# Nanobody design against a Synechococcus SLT domain protein

The target is a transglycosylase SLT domain-containing protein from an unclassified Synechococcus.

Target sequence, possibly one domain of the protein: MLTAIRQVWPAAHHESAIRLARLESGLSPTARGCAGACLGLFQIHYSANRQLMAAMGIHTPDQLLDPVVNSTVAYRLFRESGWSPWGGQP

Starting nanobody (VHH), numbered sequentially along the chain: QVQLVESGGGLAKPGGSLRLSCVATGTIYKMFVAGWYRQAPGKDRELVAEIFRSGLAGYADSVKGRFTISRDDAKNAVYLQMSDLKSEDTAVYYCNILATPGDDDDNEPEDYWGQGTRVTVSS

Modelled complex:
């Protein structure tokens, strides 16, 4: 789990990203929240991000249960919007 | 100190292919995101493709299935294979790399931009 974050995220953000993943999923890559709509390590909502999912070649929600895919999408969202998708900085 | 050198642009016919290359000079510790943007005359710059350290890539709808982005971290390079070119692909293409400069993780990542390489697709 930590390797998936450290592989993708710059070091300056490792601590915050790891803290967020603990809060969102307990560092579980198979976590499902929001009545099944939020998926994986960073609890990414597949349907709310359908345009980004299509752009990144993610065609099914279950692909977000791969911790590296989930961490990559989370970093992409962070680049665009900071911590706002998760309600602010963890 | 870090500069991006783009190459591979030029003139192509519709249906043709070009391969763009972007190589960073200077000392880079890690590339986190690399991508290609393009700007046609009179239009805003748009993201064409991007690739993350995981190897996962994202593409604009207009190029999906025709363009492929790849990276070579040993060479600090990023590439764009362009196939089935259309007149709408005519633009100046800019390489962008988000990377940590230097020899370690201590610095903040910085965005570096190339000067652009022109691609013209015409009959």
């Amino acid at each position: 789990m930590l390797t998936a974050i450290r592989q993708v995220w710059p070091a300056a953000h490792h601590e915050s990203a790891i803290r967020l993943a603990r809060l969102e999923s307990g560092l579980s890559p198979t976590a499902r929240g929001c009545a099944g709509a939020c998926l994986g390590l960073f609890q990414i909502h597949y349907s709310a991000n359908r345009q980004l999912m299509a752009a990144m070649g993610i065609h099914t929600p279950d692909q977000l249960l791969d911790p590296v895919v989930n961490s990559t999408v989370a970093y992409r969202l962070f680049r665009e919007s900071g911590w706002s998708p998760w309600g602010g900085q963890p | 100190q870090v500069q991006l050198v783009e190459s591979g642009g030029g003139l192509a016919k519709p249906g043709g292919s070009l391969r763009l290359s972007c190589v960073a000079t200077g000392t880079i510790y890690k590339m986190f995101v690399a991508g290609w943007y393009r700007q046609a005359p009179g239009k805003d710059r748009e993201l064409v493709a991007e690739i993350f350290r995981s190897g996962l890539a994202g593409y604009a709808d207009s190029v999906k299935g025709r363009f492929t982005i790849s990276r070579d971290d040993a060479k600090n390079a990023v590439y764009l294979q362009m196939s089935d070119l259309k007149s709408e692909d005519t633009a100046v293409y800019y390489c962008n790399i988000l990377a940590t400069p230097g020899d370690d993780d201590d610095n903040e990542p910085e965005d570096y931009w190339g000067q652009g390489t022109r691609v013209t697709v015409s009959s």

All structures and binding outcomes here are computed predictions, which only laboratory measurement could confirm.

## 1. Phenylalanine in place of Ala57

The first candidate puts phenylalanine in place of Ala57, a binder CDR2 residue that only grazes target Ala55 and Met56. The result is a large predicted loss, and the starting nanobody remains the working design. The variant cannot be placed reliably on the target, so no contacts explain the result, though the ring may be too bulky here.

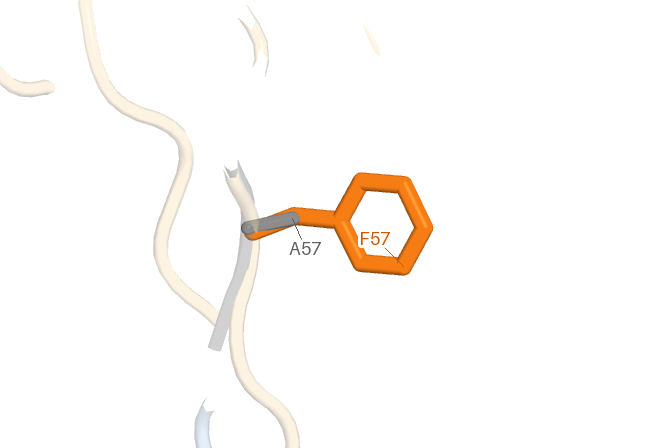
Phenylalanine in place of Ala57, with no target residue near enough to draw; close-ups show the old side chain gray, the new one orange and any target residues blue. Dashes in these pictures mark polar contacts in a single prediction; a bond that most other predictions lack is treated as absent in the text.

## 2. Aspartate in place of Tyr59

Tyr59 in CDR2 makes a backbone-to-backbone hydrogen bond with target Ala55. Aspartate in its place brings a large predicted loss. That bond survives, but binder Lys64 loses its hydrogen bond to the backbone of target Ala54. The tyrosine ring may organize this edge of the interface, or the new negative charge may draw the lysine away.

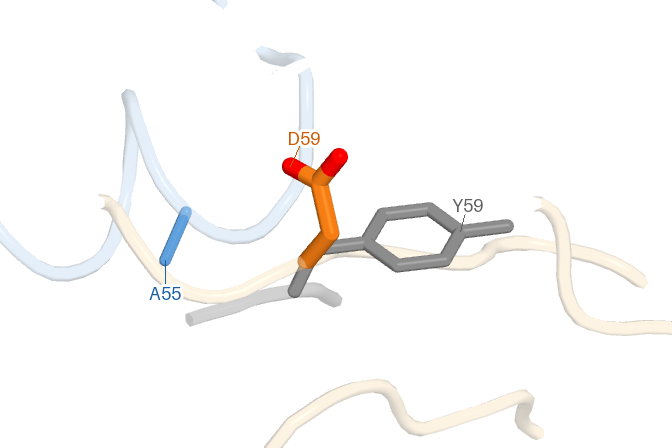
Aspartate in place of Tyr59, beside target Ala55.

## 3. Histidine in place of Leu56

This candidate has histidine in place of Leu56, a CDR2 residue resting against target Met56 and Thr72. The predicted loss is large. Histidine still touches target Met56 and adds a hydrogen bond to its backbone, but leaves Thr72. A new polar bond apparently cannot make up for leucine's nonpolar fit.

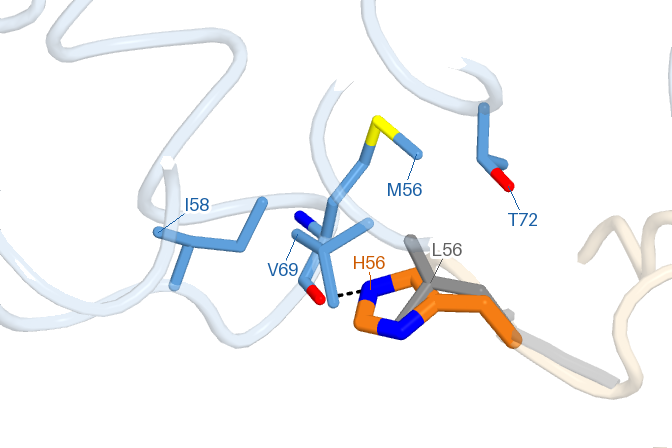
Histidine in place of Leu56, with target Met56, Ile58, Val69 and Thr72.

## 4. Methionine in place of Ala57

Methionine goes in place of Ala57, the CDR2 residue in faint contact with target Ala55 and Met56. A predicted loss follows, and alanine stays. Methionine only brushes the same residues, while binder Lys64 gains packing against target Ala55. Extra bulk seems to buy little here, although a flexible chain may be easier to accommodate than phenylalanine's ring.

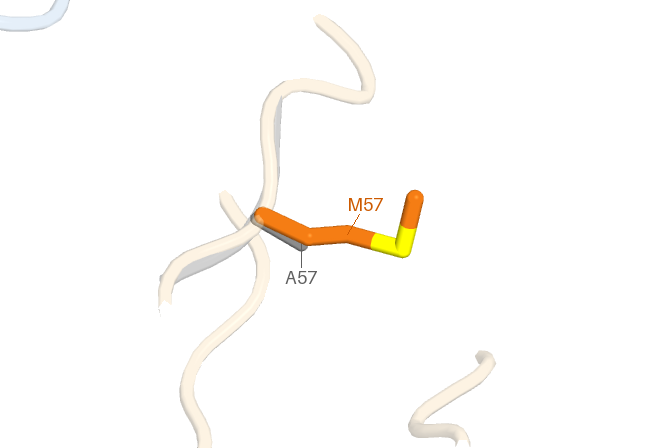
Methionine in place of Ala57, with no target residue close enough to show.

## 5. Serine in place of Glu50

Glu50 in CDR2 forms a salt bridge with target Arg76. With serine in its place, the candidate shows a large predicted loss and has no dependable binding arrangement. Serine is short and neutral, so it probably leaves the arginine with neither a charge partner nor a surface to lie against.

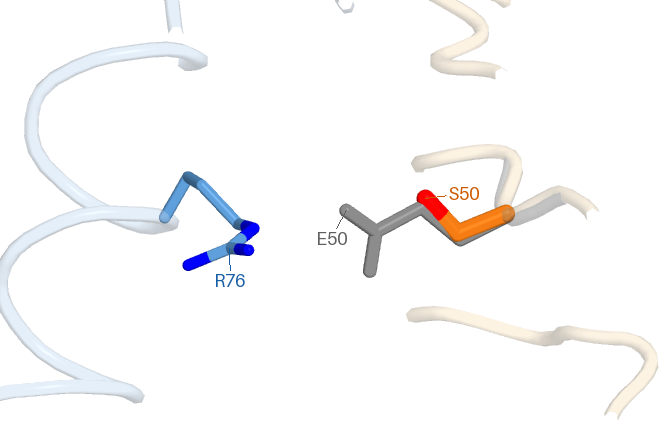
Serine in place of Glu50, overlaid on the working design's pose beside target Arg76.

## 6. Valine in place of Asp106, glycine in place of Asn107

Two CDR3 swaps come together: valine in place of Asp106 and glycine in place of Asn107. Neither original residue touches the target consistently. The pair yields a predicted gain, and both swaps enter the working design.

Val106 makes no lasting contact and Gly107 only skims target Ala12, but neighboring binder Glu108 gains a hydrogen bond to target His13. Glycine's flexibility, or one less charge in an acidic loop, may let CDR3 settle differently. Neither swap can be credited alone.

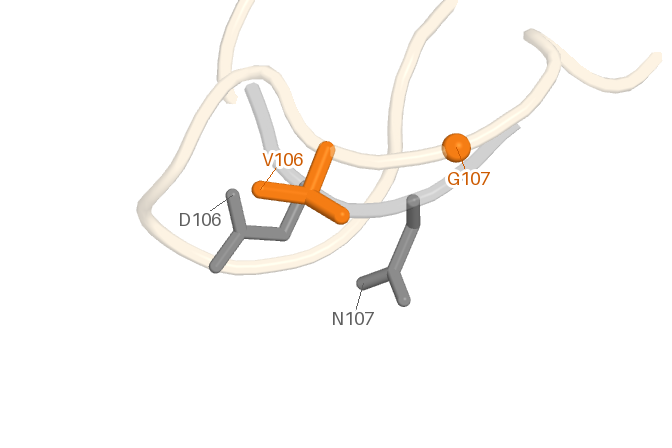
Valine in place of Asp106 and glycine in place of Asn107, with no target residue in drawing range.

## 7. Glutamate in place of Asp105

Asp105 in CDR3 lies against target Ala11. Glutamate in its place keeps the charge and lengthens the side chain by one carbon. Against the updated working design, this is a predicted loss. The Ala11 contact persists, so the contacts do not explain the difference.

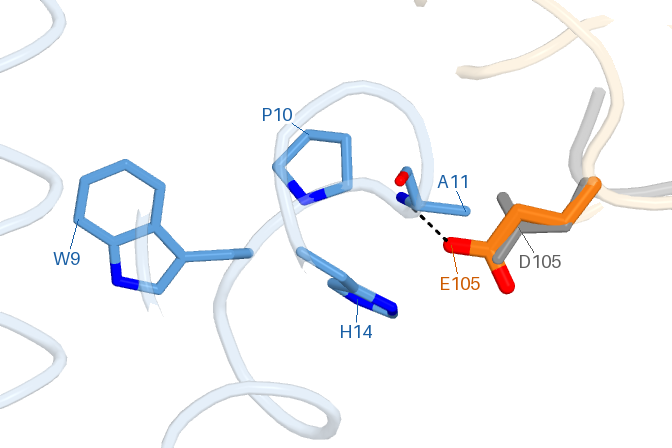
Glutamate in place of Asp105, with target Trp9, Pro10, Ala11 and His14.

## 8. Tryptophan in place of Phe52

This swap puts tryptophan in place of Phe52, whose CDR2 ring nestles among target Met56, Thr72, Tyr75 and Arg76. It produces a large predicted loss. Tryptophan keeps those partners and also reaches target Arg79, but binder Val33 loses its contact with Tyr75. The larger ring may disturb the packing around it even while touching more of the target.

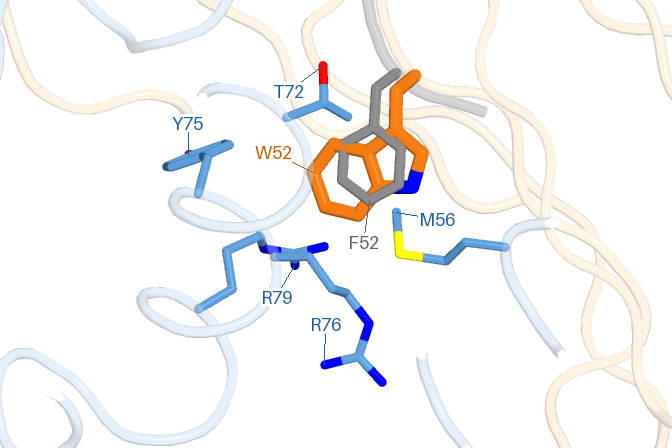
Tryptophan in place of Phe52, among target Met56, Thr72, Tyr75, Arg76 and Arg79.

## 9. Valine in place of Asp105, tyrosine in place of Glu108

In CDR3, valine goes in place of Asp105, which touches target Ala11, and tyrosine in place of Glu108, which hydrogen-bonds to target His13. Together they give a large predicted loss, with no trustworthy model of the complex. Removing both acidic groups may undo the loop's fit, but the effects of the two swaps cannot be separated.

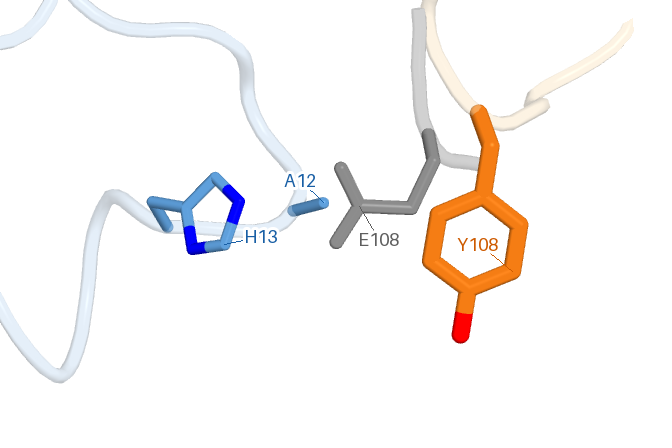
Tyrosine in place of Glu108, overlaid on the working design's pose with target Ala12 and His13.

## 10. Arginine in place of Phe52

Arginine in place of Phe52 brings a positive charge to the CDR2 site that contacts target Met56, Thr72, Tyr75 and Arg76. The candidate suffers a large predicted loss, and its position on the target is uncertain. Lost aromatic packing is a likely cause, perhaps compounded by repulsion from target Arg76.

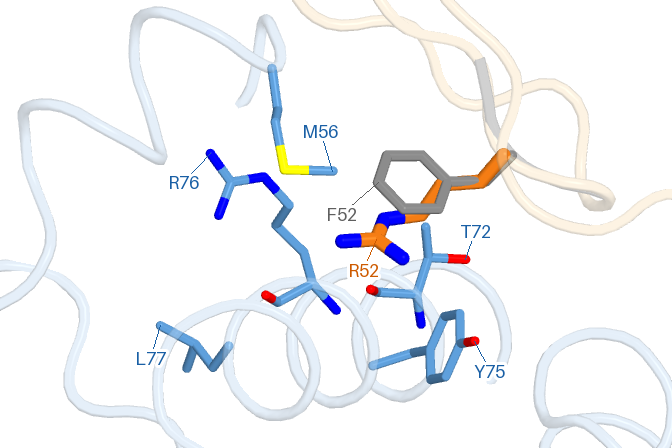
Arginine in place of Phe52, superimposed on the working design's pose with target Met56, Thr72, Tyr75, Arg76 and Leu77.

## 11. Glutamine in place of Phe52

Here neutral, polar glutamine stands in place of Phe52, the ring lying against target Met56, Thr72, Tyr75 and Arg76. Again the predicted loss is large, and no convincing complex emerges. Taken with tryptophan and arginine, this suggests that the site needs a nonpolar ring of about phenylalanine's size.

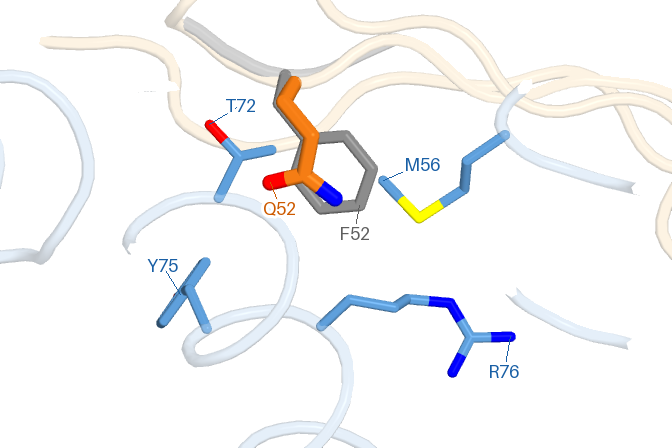
Glutamine in place of Phe52, laid over the working design's pose with target Met56, Thr72, Tyr75 and Arg76.

## 12. Alanine in place of Leu56

Alanine in place of Leu56 trims the CDR2 side chain that meets target Met56 and Thr72. A large predicted loss results, with no reliable placement of the binder. A methyl group probably cannot span this patch. Since histidine also fares poorly, both reach and nonpolar character seem to matter.

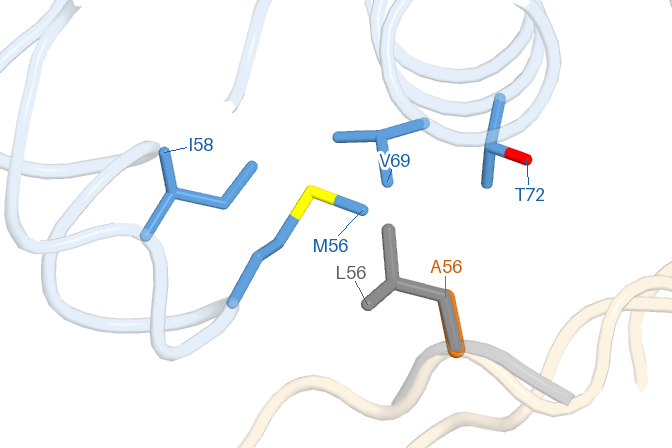
Alanine in place of Leu56, overlaid on the working design's pose with target Met56, Ile58, Val69 and Thr72.

## 13. Leucine in place of Ala99, glutamate in place of Asp105

This CDR3 candidate combines leucine in place of Ala99, which has no stable target contact, with glutamate in place of Asp105, which rests on target Ala11. The outcome is a large predicted loss.

Leu99 finds no steady partner, and Glu105 only grazes target Ala11 and Ala12. Target Tyr75 gains contact with binder Phe32 and loses it with binder Val33. Glutamate alone costs less in candidate 7, so leucine probably adds to the damage, perhaps by shifting the loops.

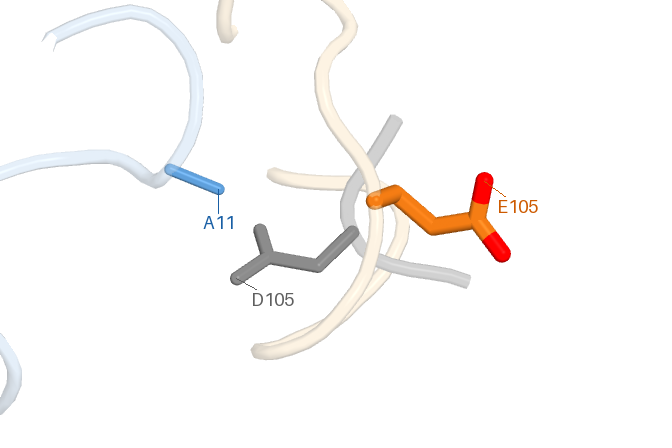
Glutamate in place of Asp105, next to target Ala11.

## 14. Isoleucine in place of Val33 and Glu50

In the working design, Val33 in CDR1 contacts target Tyr75 and Arg79, while Glu50 in CDR2 pairs with target Arg76. Isoleucine in place of each leads to a large predicted loss, and the bound arrangement is unresolved. Isoleucine cannot form the salt bridge, which could account for the result, so the effect at position 33 remains unknown.

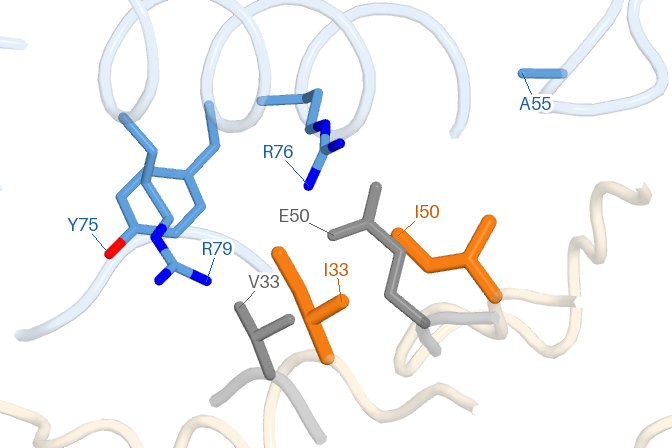
Isoleucine in place of both Val33 and Glu50, with target Ala55, Tyr75, Arg76 and Arg79.

## 15. Asparagine in place of Asp105

Asparagine in place of Asp105 removes the charge from the CDR3 residue touching target Ala11 while roughly preserving its shape. This carries a large predicted loss. The Ala11 contact remains, but the hydrogen bond from binder Glu108 to target His13 disappears. Given the glutamate result, aspartate's charge and short length may both help to shape the loop.

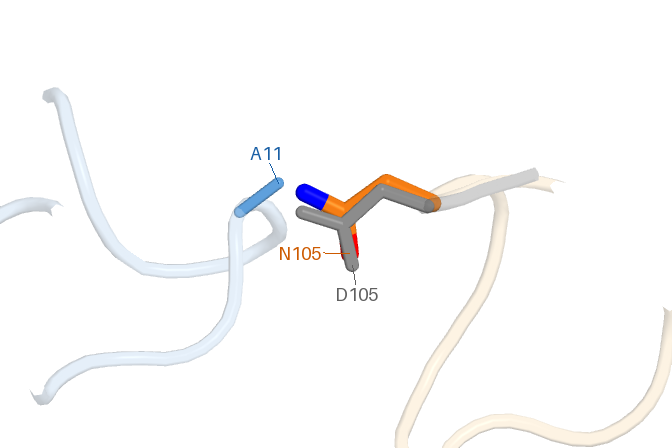
Asparagine in place of Asp105, beside target Ala11.

## 16. Alanine in place of Leu98

Leu98 in CDR3 leans against target Arg79, and this candidate has alanine in its place. The swap delivers a predicted gain and joins Val106 and Gly107 in the working design.

Ala98 hardly reaches Arg79, but binder Phe32 now meets target Tyr75, and binder Lys64 meets target Ala55. Removing bulk may let the nanobody seat more closely. Each new contact also appears in a losing candidate, so neither guarantees a gain.

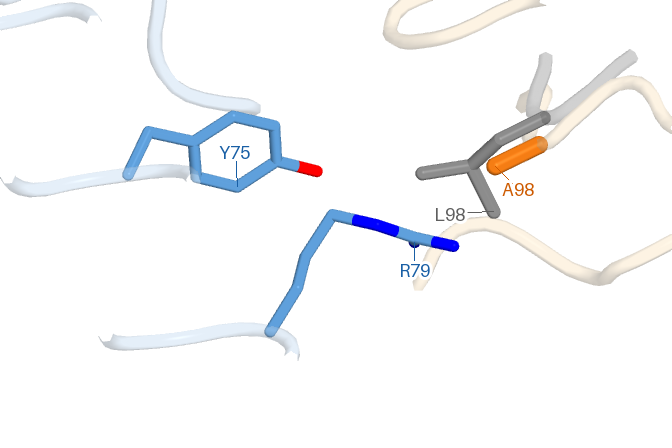
Alanine in place of Leu98, with target Tyr75 and Arg79.

## 17. Tyrosine in place of Glu50

Tyrosine goes in place of Glu50, the CDR2 residue that now lies against target Arg76 as well as forming a salt bridge with it. The comparison shows a predicted loss, so glutamate stays. Tyrosine gives up Arg76 and contacts target Met56 instead. That packing may partly offset the missing charge pair, as little serine probably could not.

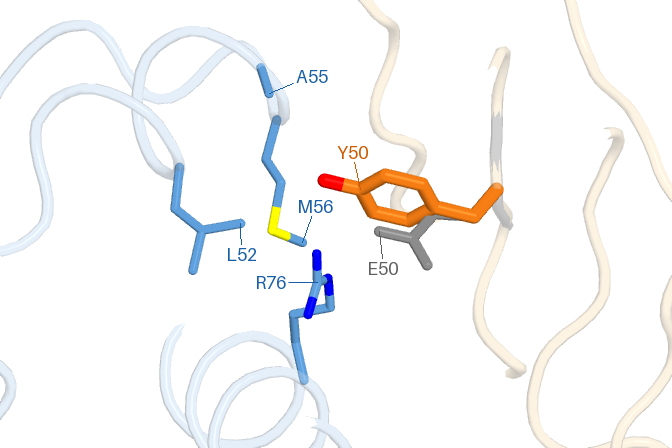
Tyrosine in place of Glu50, with target Leu52, Ala55, Met56 and Arg76.

## 18. Isoleucine in place of Ser54

Ser54 in CDR2 hydrogen-bonds to target Thr72. Isoleucine in its place causes a large predicted loss and is not kept. The new side chain touches target Gln7 and Val68 but has no hydroxyl for the bond. This spot appears to suit a small polar residue better than added hydrophobic bulk.

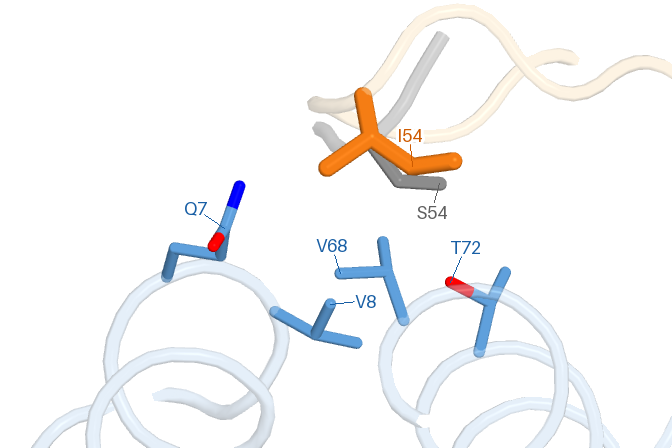
Isoleucine in place of Ser54, with target Gln7, Val8, Val68 and Thr72.

## The final design

Candidate 16 is the best overall, with alanine in place of Leu98, valine in place of Asp106 and glycine in place of Asn107. It represents a large predicted gain over the starting nanobody, and its interface is modelled with confidence.

Final sequence: QVQLVESGGGLAKPGGSLRLSCVATGTIYKMFVAGWYRQAPGKDRELVAEIFRSGLAGYADSVKGRFTISRDDAKNAVYLQMSDLKSEDTAVYYCNIAATPGDDDVGEPEDYWGQGTRVTVSS

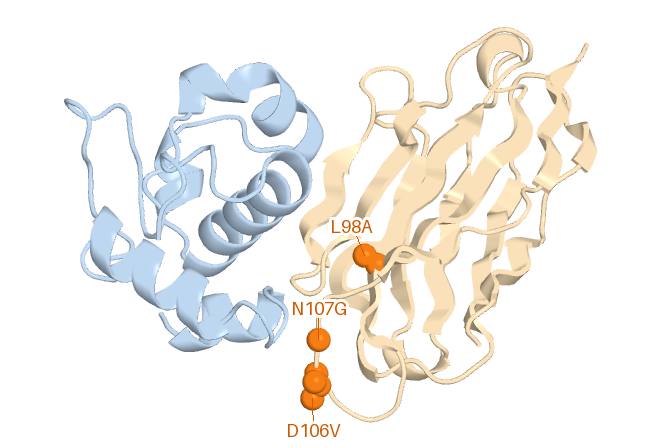
The whole final complex, with the target pale blue, the binder pale orange and side chains that differ from the start as orange spheres.

## What this target wants from a binder

The predictions favor a closely fitted CDR2. Binder Phe52 supplies a medium-sized aromatic ring against target Met56, Thr72, Tyr75 and Arg76, and binder Leu56 lays an aliphatic chain across target Met56, Val69 and Thr72. Beside them, acidic Glu50 pairs with target Arg76, and small, polar Ser54 bonds to target Thr72. Alanine is preferred at binder position 57 and tyrosine at 59.

In CDR3, the predictions favor a small residue at 98, aspartate at 105, and the Val106 and Gly107 pair, with Glu108 bonding to target His13. Other modelled contacts are not tested individually: binder Phe32 and Val33 meet target Tyr75, binder Phe32 and Pro109 meet target Pro10, and binder Asp111 pairs with target Arg79. Binder Arg53 and Lys64 bond to the target's backbone.

The predictions argue against resizing or adding polarity to binder Phe52 and Leu56, enlarging Ala57 or Ser54, and removing the charge of Glu50 or Asp105. They favor preserving the CDR2 fit and adjusting CDR3 around it.